Designing a nanobody against a Hericiaceae lectin

A tryptophan on a helix, offering its broad indole ring among tyrosines and charged side chains, was the most distinctive residue of this site. The target was a lectin from the fungal family Hericiaceae, and the binder was a nanobody of 116 residues. Every structure and binding effect described here was computed rather than measured.

Target sequence: MAYTMNVRVYQRNTSDWYNLIEKAVYSEASWGLAFDEHVLRMTGSGTSGTLRFVNAAGNYFIVALGVHNYKPWLDIAIDLGPTDTCVKTHPEWYTDGTQRAEARWSQWNTVDRKDGKGATLNTYITKEADHQYWVNIVIG

Starting nanobody: QLQLVESGGGLVQAGGSLRLSCTASGSVSGMGWFRQGPGKEREFVAYISWSTGSTYYADSVKGRFTISRDNAKNTLYLQMNSLKSEDTAVYYCAAEVSSRRGADVWGKGTRVTVSS

Numbering runs sequentially along each chain and follows no antibody scheme. In the starting model, binder F34, F44 and Y47 gathered around target W105. Binder S49 hydrogen-bonded to target D96, while binder E41 and R100 formed salt bridges with target K71 and E28, respectively. Each trial made substitutions in the incumbent, the best binder so far, and was judged against it.

Trial 1 combined Y47V, E96T and R101K: a far worse binder, by prediction. Valine removed the ring that had rested against target W105, while binder E96 and R101, both in CDR3, had only grazed target W105 and G46. The variant could not be placed reliably on the target, and no single substitution could be blamed.

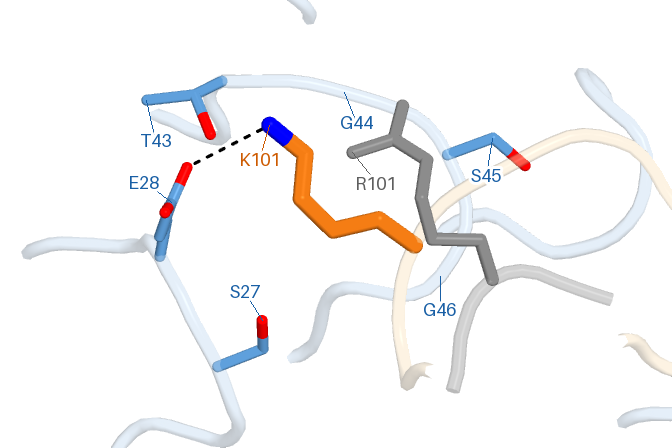
R101K near target S27, E28 and G46, with the old side chain gray, the new one orange and target residues blue, as in all close-ups. Here and below, any dashes link polar atoms that lie close in one sampled model; some don't hold up in repeat predictions, and the text doesn't count them.

Trial 2 evaluated G30T, V97I and R100D. This binder was predicted to bind far more weakly than the incumbent. Of the three binder residues, only R100 had held the target steadily, through S27 and E28. An aspartate might be repelled by that glutamate, but no dependable complex emerged to show it.

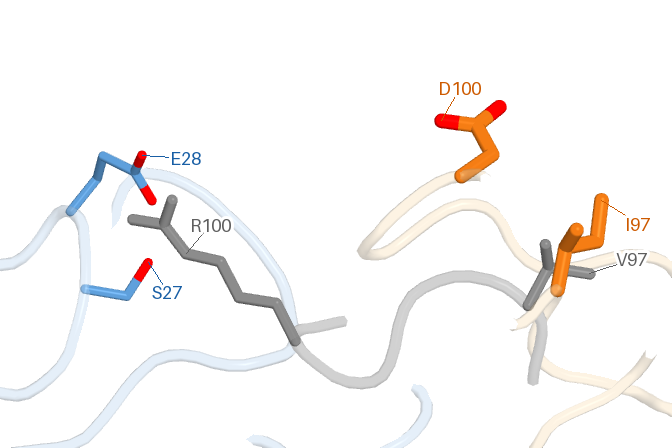
R100D and V97I with target S27 and E28, the variant laid onto the earlier design's pose.

Trial 3 suggested that R100P may leave the binder about as potent at binding as the incumbent, which was retained. Proline gave up the hydrogen bond to target S27 and the salt bridge with E28, and only brushed target Y26 and G46. Either those bonds were worth little, or a stiffer loop made up for them.

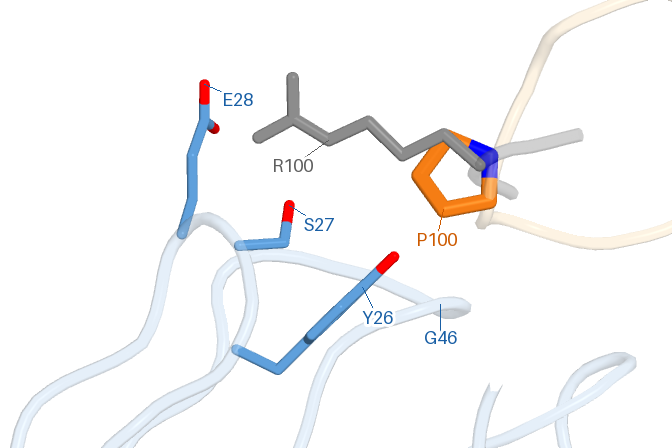
R100P with target Y26, S27, E28 and G46.

Trial 4 brought Y47W, S54K and R100H: a much worse predicted binder. It enlarged the ring beside target W105, put a long cation where serine had skimmed target G97, and removed the arginine paired with target E28. Without a trustworthy structure, these effects could not be separated.

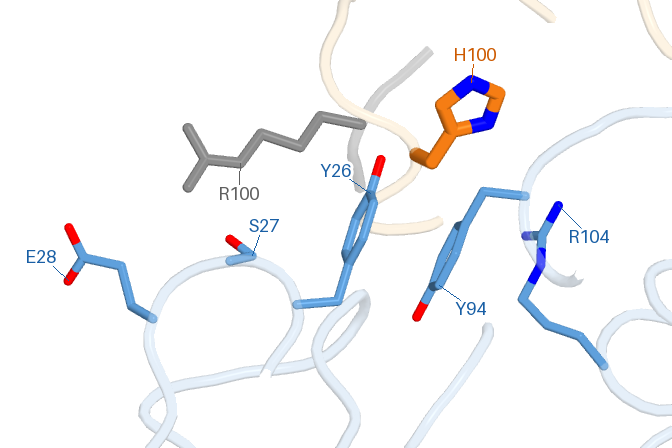
R100H with target Y26, S27, E28, Y94 and R104.

Trial 5 evaluated Y47F alone. The variant was expected to bind more weakly than the incumbent. Binder Y47, at the edge of CDR2, had lain against target W105, and phenylalanine kept that ring, yet its binding mode was uncertain. The hydroxyl therefore seemed to matter, although the starting contacts did not show why.

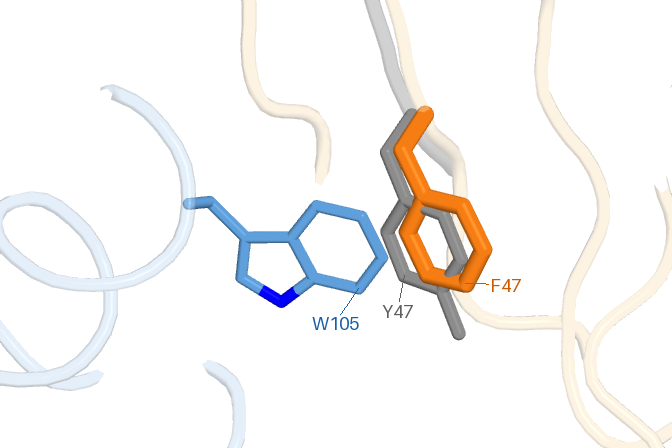
Y47F beside target W105.

By trial 6's prediction, R100D alone may render the binder less potent at binding the target. No reliable placement was found. Since proline had been tolerated here, losing the bonds to target S27 and E28 was an incomplete explanation, and a negative charge near E28 was a plausible further cost.

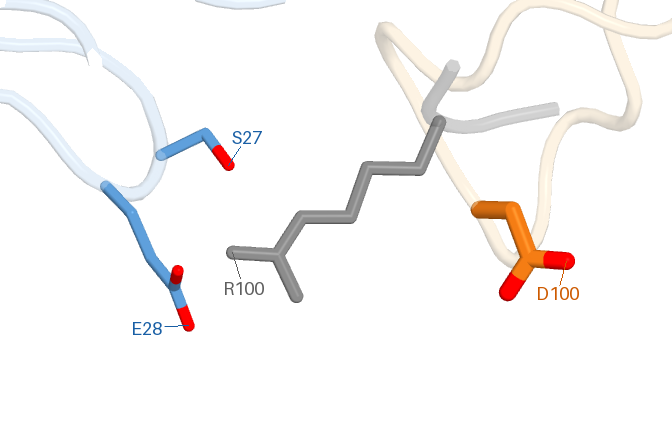
R100D with target S27 and E28.

Trial 7 joined G30H, S49G and R101P: a better predicted binder, and the new incumbent. In CDR1, where glycine had made no steady contact, H30 lay against target D96 and W105. In CDR3, P101 met target Y94 and made a backbone hydrogen bond to target Y26. In CDR2, G49 lost the serine's bond to target D96, but the backbones of binder W50, S51 and T52 now bonded to that aspartate, while binder Y56 lost its bond to target G97. Removing the serine may have let the loop cradle the carboxylate, though the credit belonged to the three substitutions together.

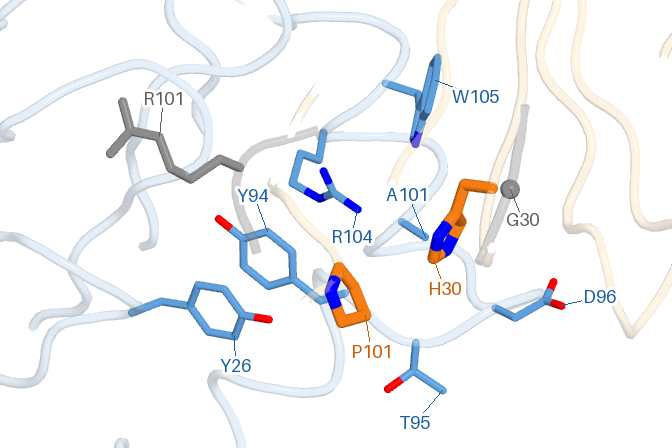
R101P and G30H with target Y26, Y94, D96 and W105, the old binder laid onto the new pose.

Trial 8 evaluated H30Q, G49H and P101I. Computed binding was far weaker than the incumbent's. The rings that had met target W105 and Y94 were gone, and histidine at binder position 49 may have crowded target D96. This remained conjecture, as the model settled on no clear complex.

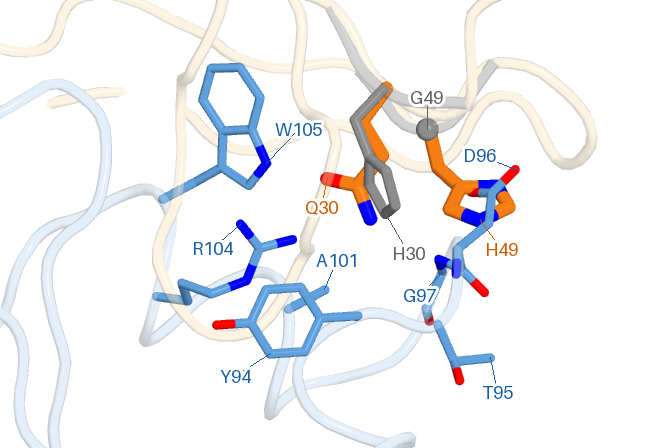
H30Q and G49H near target D96 and W105, the variant laid onto the earlier design's pose.

Trial 9 indicated that H30R, E96D and D104E together may make the binder less potent at binding. Binder R30 gained a salt bridge with target D96 but approached the like charge of target R104. The shortened binder D96 kept its salt bridge with R104 and lost the hydrogen bond to target H68. Binder E104, late in CDR3, reached further across target S45, G46 and H68, while binder R100 and P101 lost their bonds to target S27 and Y26. The new contacts apparently did not cover the costs.

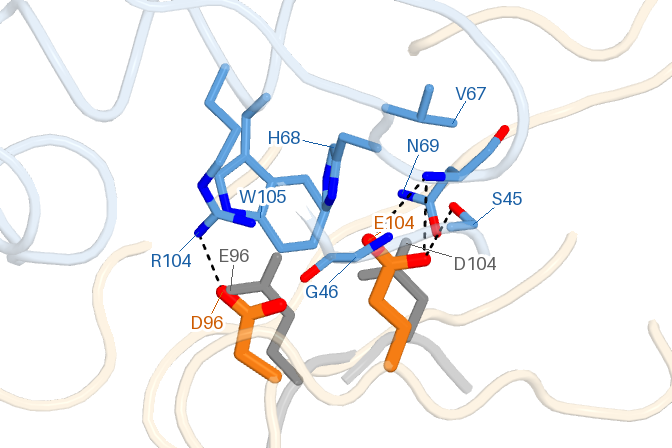
D104E and E96D with target S45, G46, H68, N69, R104 and W105.

Trial 10 made the single substitution G102L: a far worse binder in the calculation. This CDR3 glycine had sat lightly against target S45, G46, Y94 and R104, and the leucine variant had no well-defined position. The space may have been too tight, or the loop may have needed backbone angles that favor glycine.

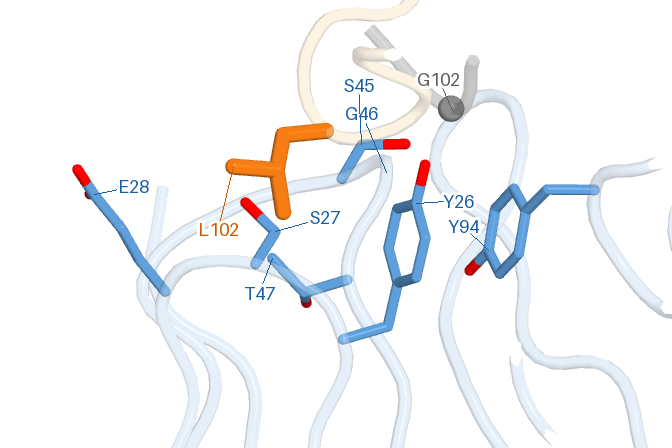
G102L near target Y26, S45, G46 and Y94, the variant laid onto the earlier design's pose.

Trial 11 evaluated R100P again, now next to binder P101. This binder was predicted to bind far more weakly than the incumbent. The arginine had hydrogen-bonded to target S27, and its replacement gave no credible complex. Because the same substitution had been neutral in trial 3, context evidently mattered, and consecutive prolines may have overconstrained the loop.

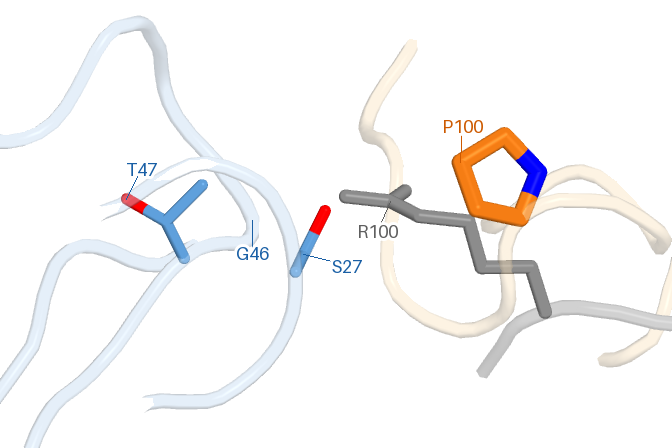
R100P with target S27, G46 and T47.

According to trial 12's prediction, H30K may render the binder far less potent at binding. Histidine had fitted against target D96 and W105, whereas the lysine variant could not be positioned with confidence. A flexible cation probably replaced the flat ring poorly, especially with target R104 nearby.

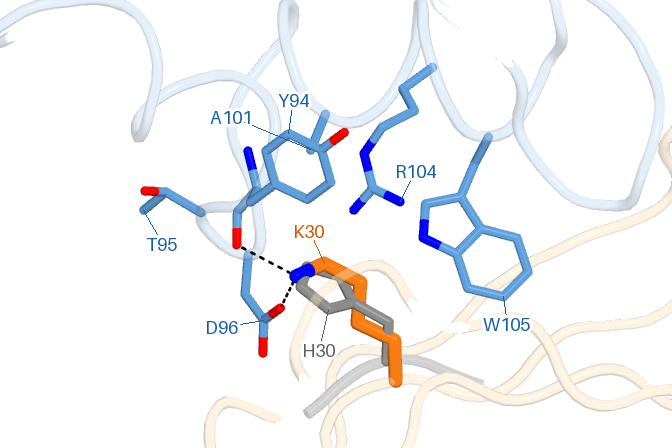
H30K with target Y94, D96, R104 and W105.

Trial 13 introduced S98A: a better binder by prediction, which became the incumbent. Neither serine nor alanine at this CDR3 position touched the target steadily, so the contacts did not explain the gain. An effect on the loop's preferred shape was one possibility.

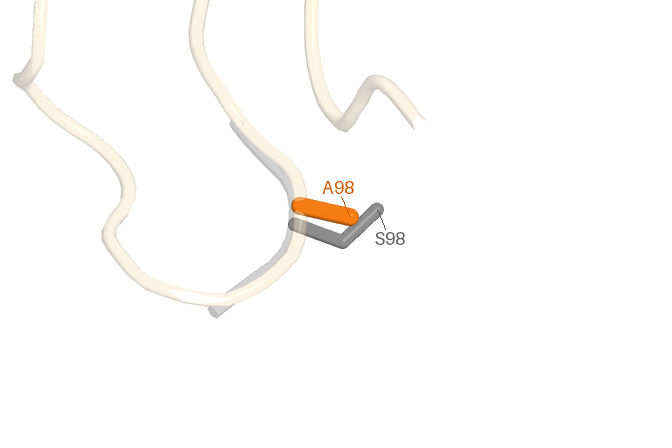
S98A, with no target residue close enough to be drawn.

Trial 14 evaluated D104E alone. This binder was computed to bind more strongly than the incumbent and replaced it. Aspartate had hydrogen-bonded to target S45, H68 and the backbone of N69. Glutamate kept the S45 and N69 bonds, added one to the backbone of target G46, and lay along S45, G46 and H68. Its extra methylene seemed to improve the fit, even though neither it nor binder E96 now bonded to H68, and binder F34 left target Q107. This suggested that the loss in trial 9 had involved the accompanying substitutions.

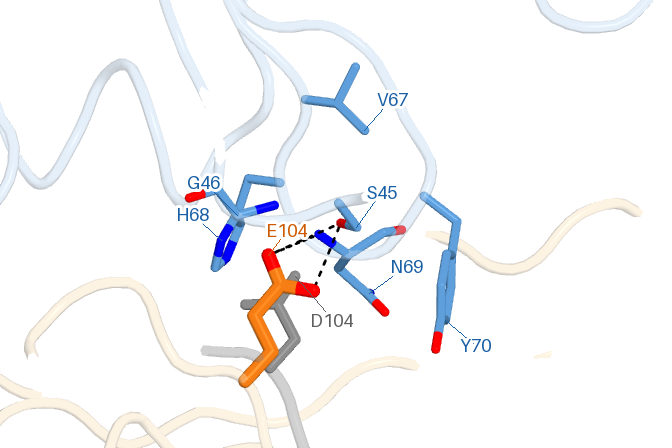
D104E with target S45, G46, H68 and N69.

Trial 15 predicted that H30S, E96D and P101R may leave the binder far less potent at binding. Binder S30 hydrogen-bonded to target W105 but lost histidine's contacts with target Y94 and T95. The shorter acid at binder position 96 still paired with target R104 but no longer reached W105, and binder R101 leaned on target Y26 without proline's backbone bond. Any of these losses could have contributed.

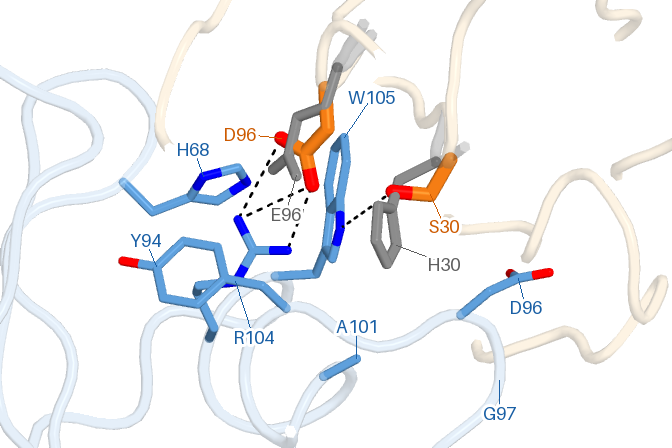
H30S and E96D with target Y94, D96, R104 and W105.

Trial 16 combined M31A, P101I and G102Y: a much worse binder in the model. Binder position 31 remained marginal to target W105. The new Y102 settled against target Y26 and Y94, but I101 lost proline's bond to Y26, and binder Y47 and E96 lost theirs to target G97 and W105. As with leucine, bulk at position 102 may have disturbed the fit, although here it was not tested alone.

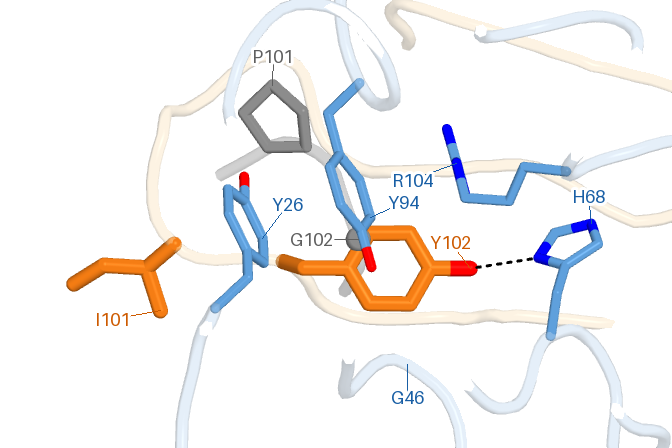
G102Y and P101I with target Y26, G46, H68, Y94 and R104.

Trial 17 evaluated S51L in CDR2. This binder was expected to bind about as strongly as the incumbent, which stayed. Leucine kept the backbone hydrogen bond to target D96 and added some packing there, to no clear benefit. That was consistent with a position working mainly through its backbone.

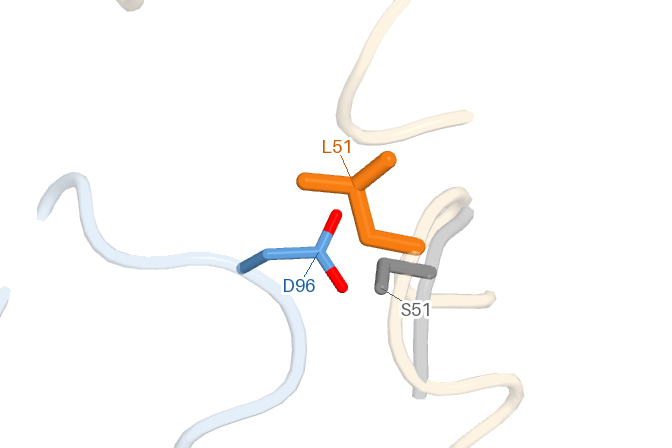
S51L beside target D96.

Trial 18 suggested that M31V, S54N and E96Q may render the binder far less potent in predicted binding. Binder V31 still only grazed target W105, and N54 added a hydrogen bond to the backbone of target G97. Binder Q96, however, reduced the salt bridge with target R104 to a hydrogen bond and lost contact with W105. Binder T52 and P101 also each lost a bond, to target D96 and Y26. Neutralizing the glutamate was a likely cause, though not an isolated one.

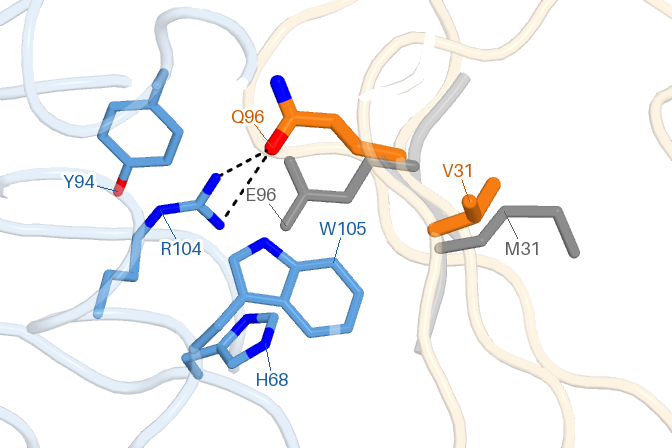
E96Q and M31V with target H68, Y94, R104 and W105.

The best design overall was that of trial 14, carrying G30H, S49G, S98A, R101P and D104E. It was predicted to bind far better than the starting nanobody, and its interface was modelled with confidence.

Final nanobody: QLQLVESGGGLVQAGGSLRLSCTASGSVSHMGWFRQGPGKEREFVAYIGWSTGSTYYADSVKGRFTISRDNAKNTLYLQMNSLKSEDTAVYYCAAEVASRPGAEVWGKGTRVTVSS

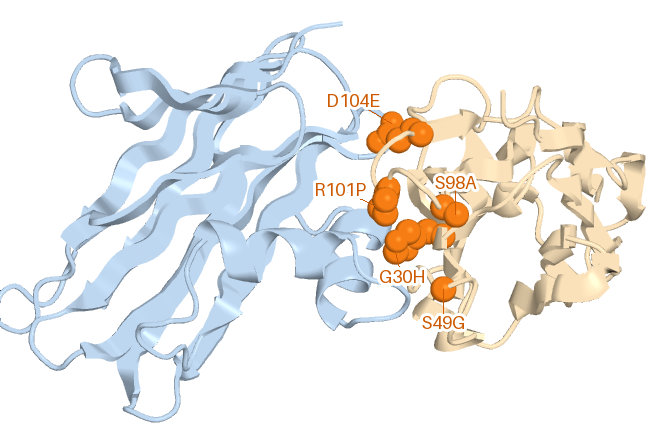
The whole final complex, with the target pale blue, the binder pale orange and the side chains that differ from the start as orange spheres.

The predictions favored a binder that surrounded target W105 with the rings of H30, F34, F44 and Y47, with tyrosine preferred to phenylalanine at position 47. They favored glutamate at binder position 96, charged for target R104 and long enough to reach W105, although it was only ever replaced alongside other residues. The evidence was more direct for glutamate at binder position 104, spanning target S45, G46, H68 and N69, and for alanine at position 98, which made no steady contact. Target D96 was held by the backbone of binder residues 50 to 52, and target Y26 by the backbone of binder P101, an arrangement that arrived with H30, G49 and P101 as a set. The things to avoid in the binder, by these predictions, were bulk at position 102, lysine at 30, aspartate at 100, and prolines at both 100 and 101.